# Antibody substitutions against a YecH family protein

The antibody Fv described here covers a largely helical surface of a YecH family protein from Photobacterium sanguinicancri, along with neighbouring loops that carry acidic side chains. All structures and binding effects below are inferred by computation, not observed in experiments.

Target sequence: MTESVHAHNVLNMLLEDGADFTLASLRQAVVTQFGDDVRFYTCSQQGLTFDALLAFLLDRRKVIQDGDKITANRDRMCSH

Starting Fv: VH: EVQLVQSGAEVKKPGESLKISCQAFGYTSTNSAIEWIRQMPGQGLEWIGLIYPGDSGTNYNENFKGQATLSADKSSSTAYLQWSSLKASDTAMYFCARLVVSYRRKTYEKYWGQGTMVTVSS VL: DVVMTQTPLSLPVTPGEPASISCTSGQSLVNSNGNTFLHWYLQKPGQSPKLLIYKVSNRASGVPDRFSGSGSGTDFTLKISRVEAEDVGVYFCSQRLKTLSTFGQGTKLEIK

Backbone model:
Amino acid sequence: MTESVHAHNVLNMLLEDGADFTLASLRQAVVTQFGDDVRFYTCSQQGLTFDALLAFLLDRRKVIQDGDKITANRDRMCSH
Amino acid sequence: EVQLVQSGAEVKKPGESLKISCQAFGYTSTNSAIEWIRQMPGQGLEWIGLIYPGDSGTNYNENFKGQATLSADKSSSTAYLQWSSLKASDTAMYFCARLVVSYRRKTYEKYWGQGTMVTVSS
Amino acid sequence: DVVMTQTPLSLPVTPGEPASISCTSGQSLVNSNGNTFLHWYLQKPGQSPKLLIYKVSNRASGVPDRFSGSGSGTDFTLKISRVEAEDVGVYFCSQRLKTLSTFGQGTKLEIK
Repeated sequence: MTESVHAHNVLNMLLEDGADFTLASLRQAVVTQFGDDVRFYTCSQQGLTFDALLAFLLDRRKVIQDGDKITANRDRMCSH
Repeated sequence: EVQLVQSGAEVKKPGESLKISCQAFGYTSTNSAIEWIRQMPGQGLEWIGLIYPGDSGTNYNENFKGQATLSADKSSSTAYLQWSSLKASDTAMYFCARLVVSYRRKTYEKYWGQGTMVTVSS
Repeated sequence: DVVMTQTPLSLPVTPGEPASISCTSGQSLVNSNGNTFLHWYLQKPGQSPKLLIYKVSNRASGVPDRFSGSGSGTDFTLKISRVEAEDVGVYFCSQRLKTLSTFGQGTKLEIK
């Protein structure tokens, strides 16, 4: 089984003090930390690419995109 | 096996604009950002910004917003740096670079172009 | 911007002797996932910079094991156990805690 990274690692980056991400800068930070071939998992999903993970998090409103800025939605964070 | 080839050296006058290119070669290198860094004579390295060719997303060093513009042409695997209204203090070697990281292969590689010397003299 | 400070700025070394370069950052380079984003580059004369050490202590591909990195938080060290003539050049530390990279001033290593 290929190792995968829990989606919370991306949320942690967005929750950092002073986080100021666009899609481009977030993708680069993810690549820098985890690589461009990384896969992510959540409680209900496995094998997600970064783009698929981001789409999932936006759909569940755990992440908000406002213009070119991407931020975590602190009101929807789960403790799973 | 990734290679970045930059356009040739340029001599400019203050107030002129610049457009330099960075063409990527090698195995399918389109999924990571192209970054631009400059090195001024006798000074260290300054990060200018990055462009993600897939969606043309950019991120700029705030110090260079309004001066630097990044673009990319996916069909030719080429990124461009444009610089408006050059000053003598913009004399520098301009590098493009690409970080390639693989989780599965446990590899972390940074590829740099050969540099483009830009001289701005009055 | 995270300020990176290197010492020394000039480092003359006799071949075969060890060398050590310090780098300090204006803030911690550790992110919430426990990664430390401190890197070292070598720029040999007339060449582009090349990655030497990534994430504090990991040698890039093809880098001899006489190069080692260490440190934590804000204080970092690059060591060369035995300097060779091919090691001459300018060494930069760099941070990329976020997307913006910043670099130390450079340390010029020379054979004396």

HC and LC mark the binder's heavy and light chains, each numbered sequentially; residues with neither label belong to the target. Each step modifies the parent, the best design so far.

1. HC Gly57 grazes Ala24, and LC Asn31 hydrogen-bonds to Gln33. Is HC Gly57Phe with LC Asn31Lys good or bad for binding? Prediction: Bad. The variant has no reliable bound structure, and neither substitution can be blamed alone.

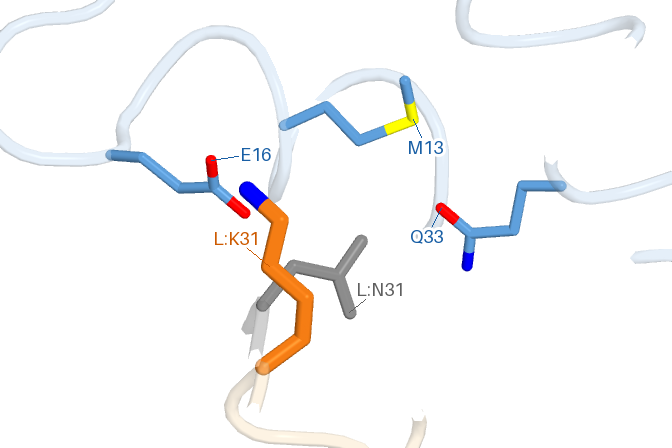
LC Asn31Lys is overlaid on the parent's pose, with the old side chain gray, the new one orange and target Met13, Glu16 and Gln33 blue. Dashes in these pictures mark polar contacts in a single prediction; the text follows the consensus of the predictions, so the two can differ.

2. LC Ser32 hydrogen-bonds to Glu16 and the Asn12 backbone, and LC Thr99 to the Ser25 backbone. Do LC Ser32Thr and LC Thr99Asp improve complementarity? Prediction: No, binding worsens. Placement becomes uncertain; added branching or charge may disturb these bonds.

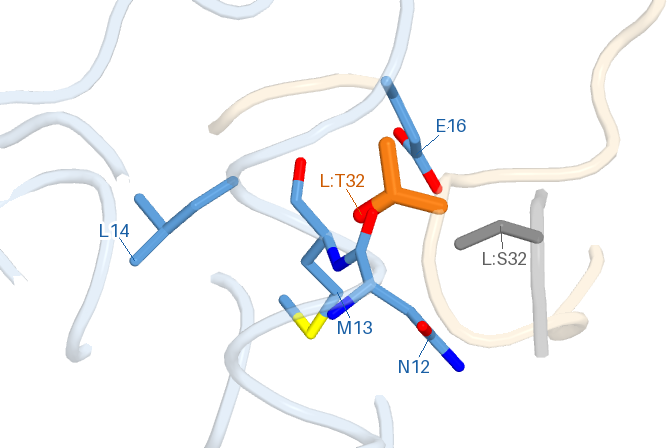
LC Ser32Thr is overlaid beside Asn12, Met13, Leu14 and Glu16.

3. LC Asn35 rests against Gln33. What happens to binding with LC Asn35Tyr? Prediction: It gets weaker. No dependable arrangement emerges, perhaps because the ring needs more room than the small amide.

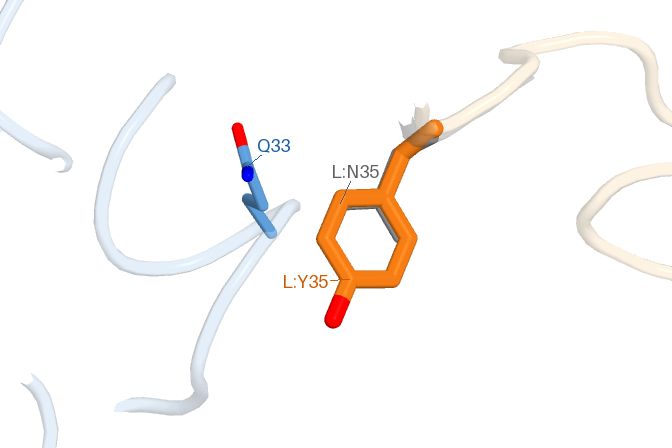
LC Asn35Tyr is superimposed near Gln33.

4. HC Gly57 skims Ala24, while HC Arg104 meets Thr2 and bonds through its backbone to Asp37. Does the variant with HC Gly57Ala and HC Arg104Ser lose affinity? Prediction: Yes, affinity is lost. Its contacts are unresolved, though serine probably cannot cover the surface that arginine does.

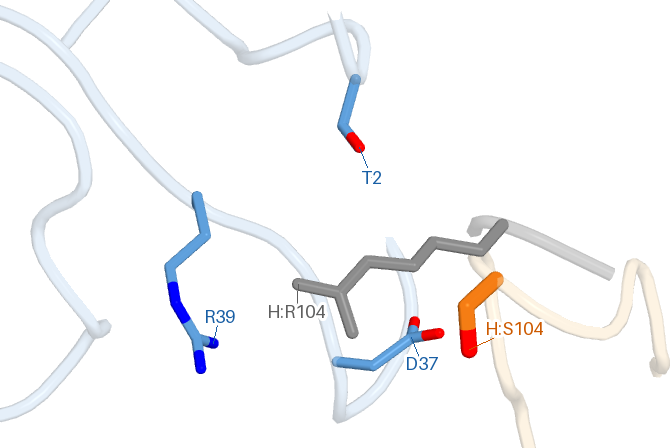
HC Arg104Ser is overlaid beside Thr2, Asp37 and Arg39.

5. LC Ser32 hydrogen-bonds to Asn12 and Glu16, and LC Lys98 forms a salt bridge with Glu16. Suppose LC Ser32Asn and LC Lys98Pro are introduced: what happens? Prediction: Binding likely improves, and both are carried forward. LC Asn32 still engages Asn12 and Glu16, while LC Pro98 lies against Ala19 and Phe21. LC Thr99 also reaches Phe21, and the HC Ala33 backbone bonds to Gln28. New nonpolar contact may outweigh the lost salt bridge, but the credit belongs to the pair.

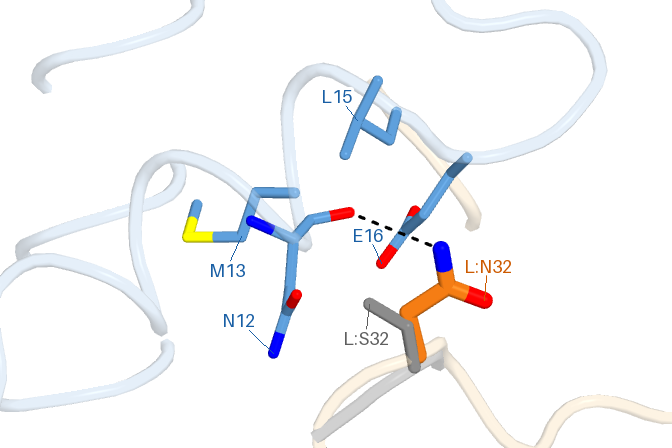
LC Ser32Asn appears with Asn12, Met13, Leu15 and Glu16.

6. HC Gly57, in the second heavy-chain binding loop, only brushes Ala24. Does HC Gly57Leu retain, exceed or fall short of the parent's binding? Prediction: It falls far short. With no trustworthy bound structure, contacts cannot explain the drop.

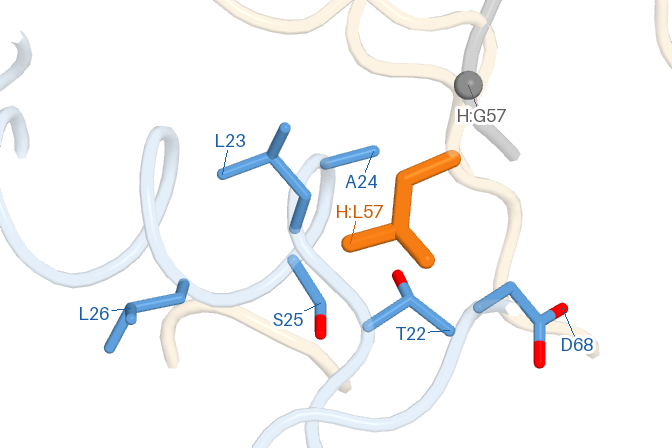
HC Gly57Leu is overlaid near Leu23, Ala24 and Ser25.

7. HC Thr30 has no stable target contact, whereas HC Arg104 now pairs with Asp37. Is HC Thr30Gly with HC Arg104Leu good or bad for binding? Prediction: Very bad. The complex is poorly defined. Leucine cannot keep the salt bridge, and glycine may loosen its loop; either could contribute.

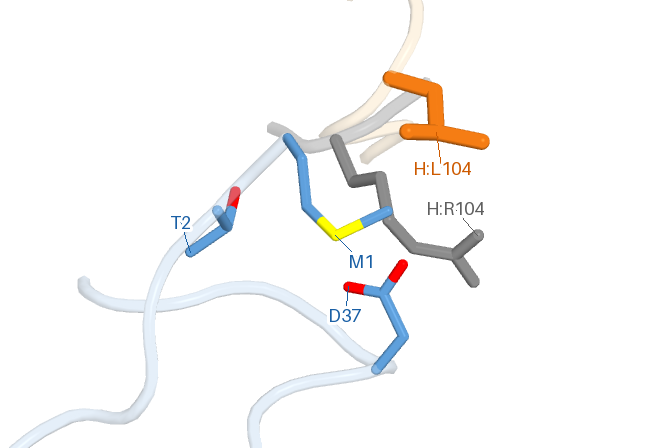
HC Arg104Leu is superimposed near Met1, Thr2 and Asp37.

8. LC Phe37 sits against Thr32 and Gln33. Does LC Phe37Trp improve the fit? Prediction: No, binding worsens. Tryptophan touches the same residues, while the bond from HC Ala33 to Gln28 disappears. The larger ring may strain the fit without finding new partners.

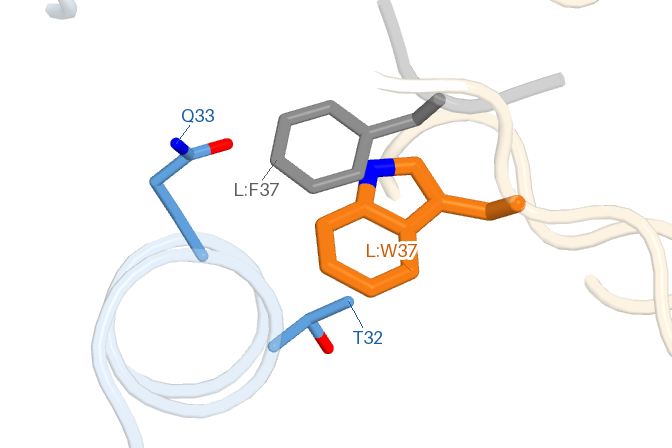
LC Phe37Trp appears with Thr32 and Gln33.

9. LC Arg96, in the third light-chain binding loop, makes no lasting target contact. What happens with LC Arg96Gln? Prediction: Binding improves, and this variant becomes the parent. Glutamine only grazes Gln28 and Thr32, and the HC Ala33 bond is lost here too, so contacts explain little. Removing a long, charged side chain from beside the interface may help.

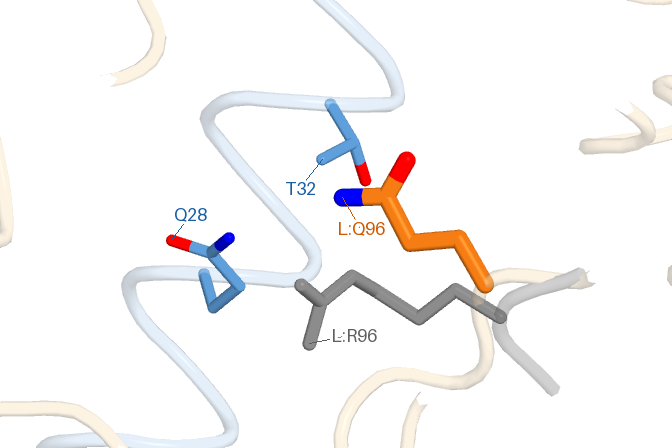
LC Arg96Gln is shown near Gln28 and Thr32, with the old binder overlaid.

10. HC Gly57 still just reaches Ala24. On this parent, does HC Gly57Leu lose affinity? Prediction: No, affinity is roughly preserved, and the parent stays. Leucine contacts Leu23 and Ala24, but other contacts are exchanged, including the loss of two with Gln33, so gains and losses may cancel. Only LC Arg96Gln separates this from step 6, suggesting that the effect depends on the surrounding sequence.

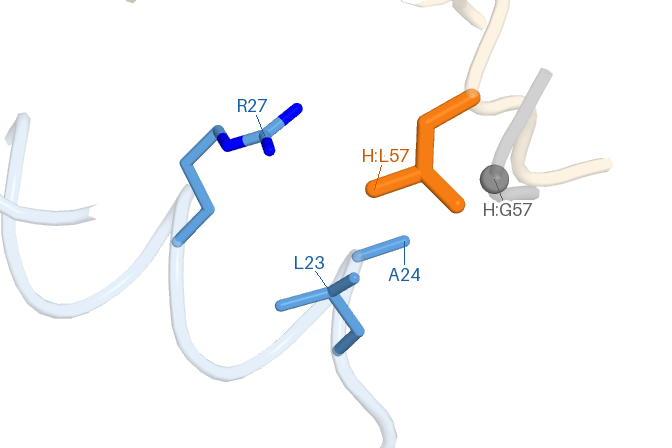
HC Gly57Leu appears with Leu23, Ala24 and Arg27.

11. HC Tyr52 lies across Ala24 and Arg27 and hydrogen-bonds to Gln28. Suppose HC Tyr52Asp is introduced: what follows? Prediction: Binding probably weakens greatly. No clear binding mode remains. A negative charge near Arg27 apparently cannot replace the ring's broad surface.

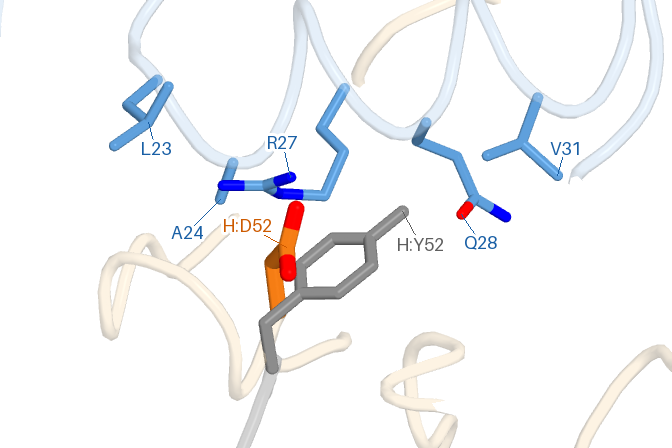
HC Tyr52Asp is overlaid near Ala24, Arg27 and Gln28.

12. HC Ser102 hydrogen-bonds to Asp37, HC Arg105 forms a salt bridge with it, and LC Asn32 touches Glu16. Do HC Ser102Met, HC Arg105Asn and LC Asn32Asp together retain, exceed or fall short of the parent's binding? Prediction: They fall short. Methionine merely rests on Asp37, HC Asn105 disengages, and LC Asp32 puts negative charge beside Glu16. Lost polar bonds and repulsion are both plausible causes.

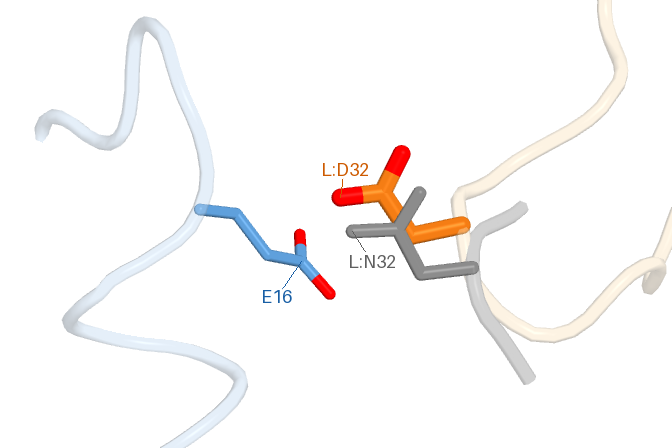
LC Asn32Asp appears beside Glu16.

13. HC Tyr52 engages Ala24, Arg27 and Gln28. Is HC Tyr52Lys good or bad for binding? Prediction: Very bad. The binder cannot be placed reliably. Since both charges fare poorly here, losing the ring is the likelier common cause.

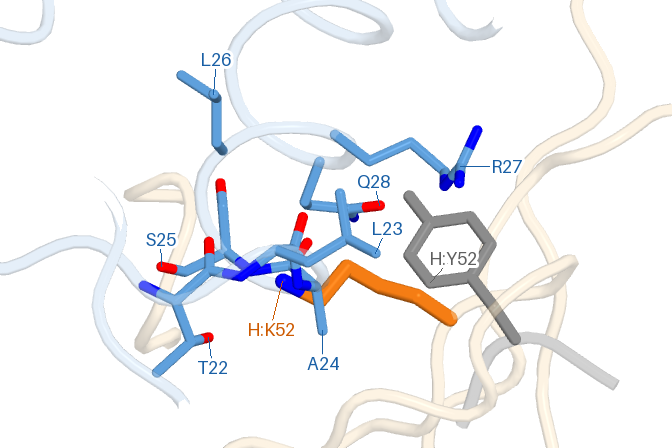
HC Tyr52Lys is superimposed near Ala24, Arg27 and Gln28.

14. LC Asn32 touches Glu16, and LC Pro98 rests on Phe21. Do LC Asn32Arg and LC Pro98Asp improve complementarity? Prediction: No, binding worsens. Arginine contacts Asn12, Leu15 and Glu16 but approaches the like-charged Arg74, while aspartate only skims Gly18 and Phe21. Repulsion or poorer nonpolar packing may outweigh the added hydrogen bonds.

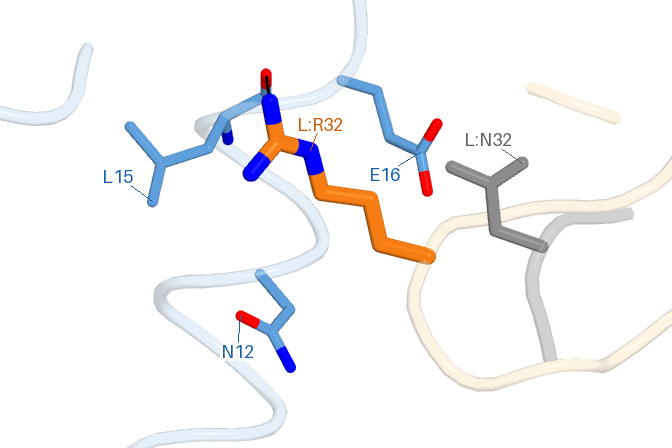
LC Asn32Arg appears with Asn12, Leu15 and Glu16.

15. Salt bridges join HC Asp55 to Arg27 and HC Arg104 to Asp37, while LC Pro98 meets Phe21. What happens with HC Asp55Gln, HC Arg104Tyr and LC Pro98Leu? Prediction: Binding gets weaker. The binder shifts and both bridges vanish, although tyrosine still contacts Asp37. Leucine leaves Phe21 and scarcely reaches Glu16 and Ala29. Any of these losses could matter.

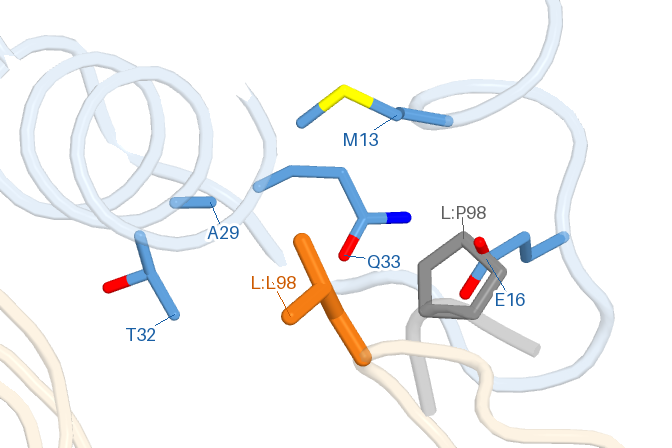
LC Pro98Leu is shown near Glu16, Ala29 and Thr32, with the old binder overlaid.

16. HC Leu50 nestles against Ala24 and Gln28. Does the HC Leu50Arg variant lose affinity? Prediction: Yes, it does. Arginine finds no steady partner, and HC Tyr52 loses Arg27, despite new contacts elsewhere. This spot probably suits a compact nonpolar side chain.

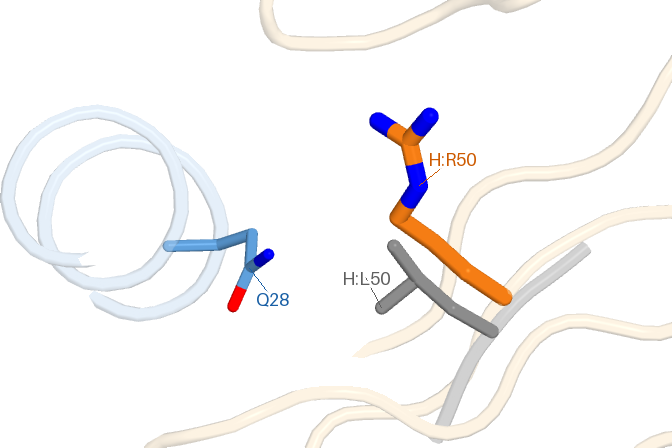
HC Leu50Arg is shown near Gln28, with the old binder overlaid.

17. HC Tyr52 contacts Ala24, Arg27 and Gln28; HC Gly57 grazes Ala24, and HC Tyr108 grazes Thr32. Suppose HC Tyr52Phe, HC Gly57Leu and HC Tyr108Phe are introduced: what happens? Prediction: Binding likely improves, and all three are kept. HC Phe52 covers the same residues without hydrogen bonds, HC Leu57 meets Leu23 and Ala24, and HC Phe108 settles against Thr32, which gains a hydrogen bond from LC Gln96. Closer nonpolar packing may be responsible, though no single substitution earns the credit.

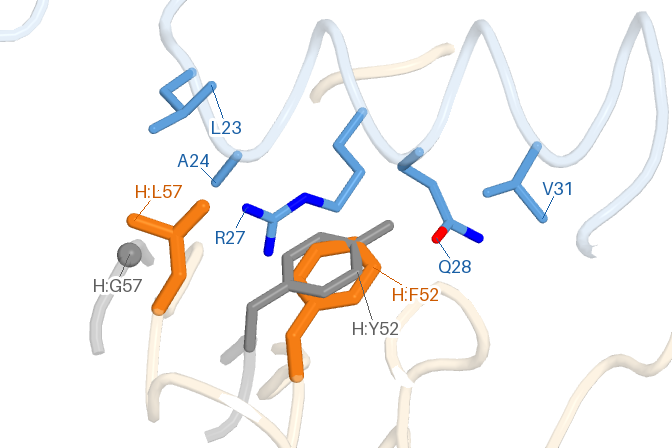
HC Tyr52Phe and HC Gly57Leu appear with Leu23, Ala24, Arg27, Gln28 and Val31.

18. HC Ser29 bonds to the Asp36 backbone, HC Leu57 touches Leu23 and Ala24, and LC Phe37 covers Thr32 and Gln33. Do HC Ser29Pro, HC Leu57Tyr and LC Phe37Leu retain, exceed or fall short of the parent's binding? Prediction: They fall far short. Proline touches Asp36 without bonding, tyrosine keeps only Ala24, and leucine only Thr32. The bridge from HC Asp55 to Arg27 also breaks, suggesting that the disruption spreads.

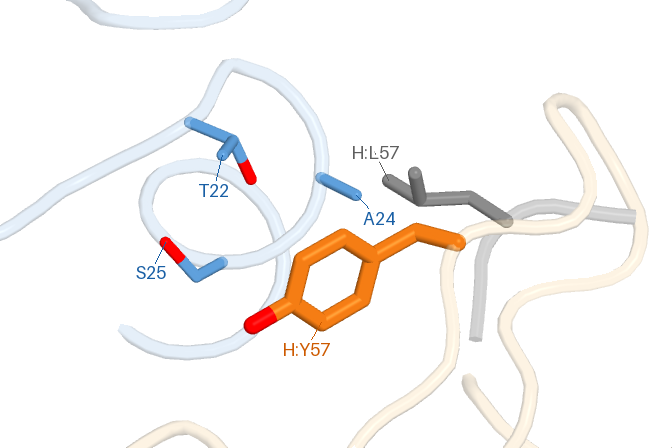
HC Leu57Tyr is shown near Thr22, Ala24 and Ser25, with the old binder overlaid.

The best design comes from step 17 and is predicted to bind far better than the start. It carries HC Tyr52Phe, HC Gly57Leu, HC Tyr108Phe, LC Ser32Asn, LC Arg96Gln and LC Lys98Pro.

Final Fv: VH: EVQLVQSGAEVKKPGESLKISCQAFGYTSTNSAIEWIRQMPGQGLEWIGLIFPGDSLTNYNENFKGQATLSADKSSSTAYLQWSSLKASDTAMYFCARLVVSYRRKTFEKYWGQGTMVTVSS VL: DVVMTQTPLSLPVTPGEPASISCTSGQSLVNNNGNTFLHWYLQKPGQSPKLLIYKVSNRASGVPDRFSGSGSGTDFTLKISRVEAEDVGVYFCSQQLPTLSTFGQGTKLEIK

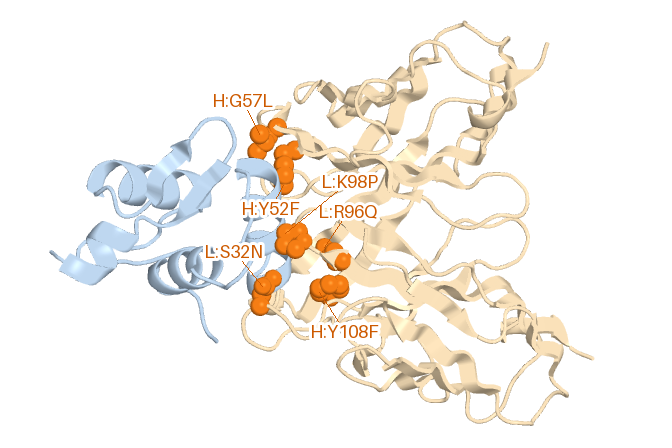
The final complex shows the target in pale blue, the binder in pale orange and the substituted side chains as orange spheres.

What does this target want from a binder? The predictions favor nonpolar cover along the helix from Leu23 to Gln33: a ring at HC 52, leucine at HC 50, and phenylalanine at LC 37. Neutral glutamine is preferred to arginine at LC 96. HC Leu57, HC Phe108, LC Asn32 and LC Pro98, which reaches Phe21, are favored only as parts of combinations.

Around that core, the predictions favor matched polar partners: HC Asp55 for Arg27, and HC Ser102, HC Arg104 and HC Arg105 for Asp37, with HC Ser29 and the HC Val101 backbone holding Asp36. They argue against charge at HC 52, arginine at HC 50, and extra bulk at LC 35 or LC 37. More tentatively, since the evidence comes from combined substitutions, they discourage charge at LC 32 and giving up the heavy chain's salt bridges.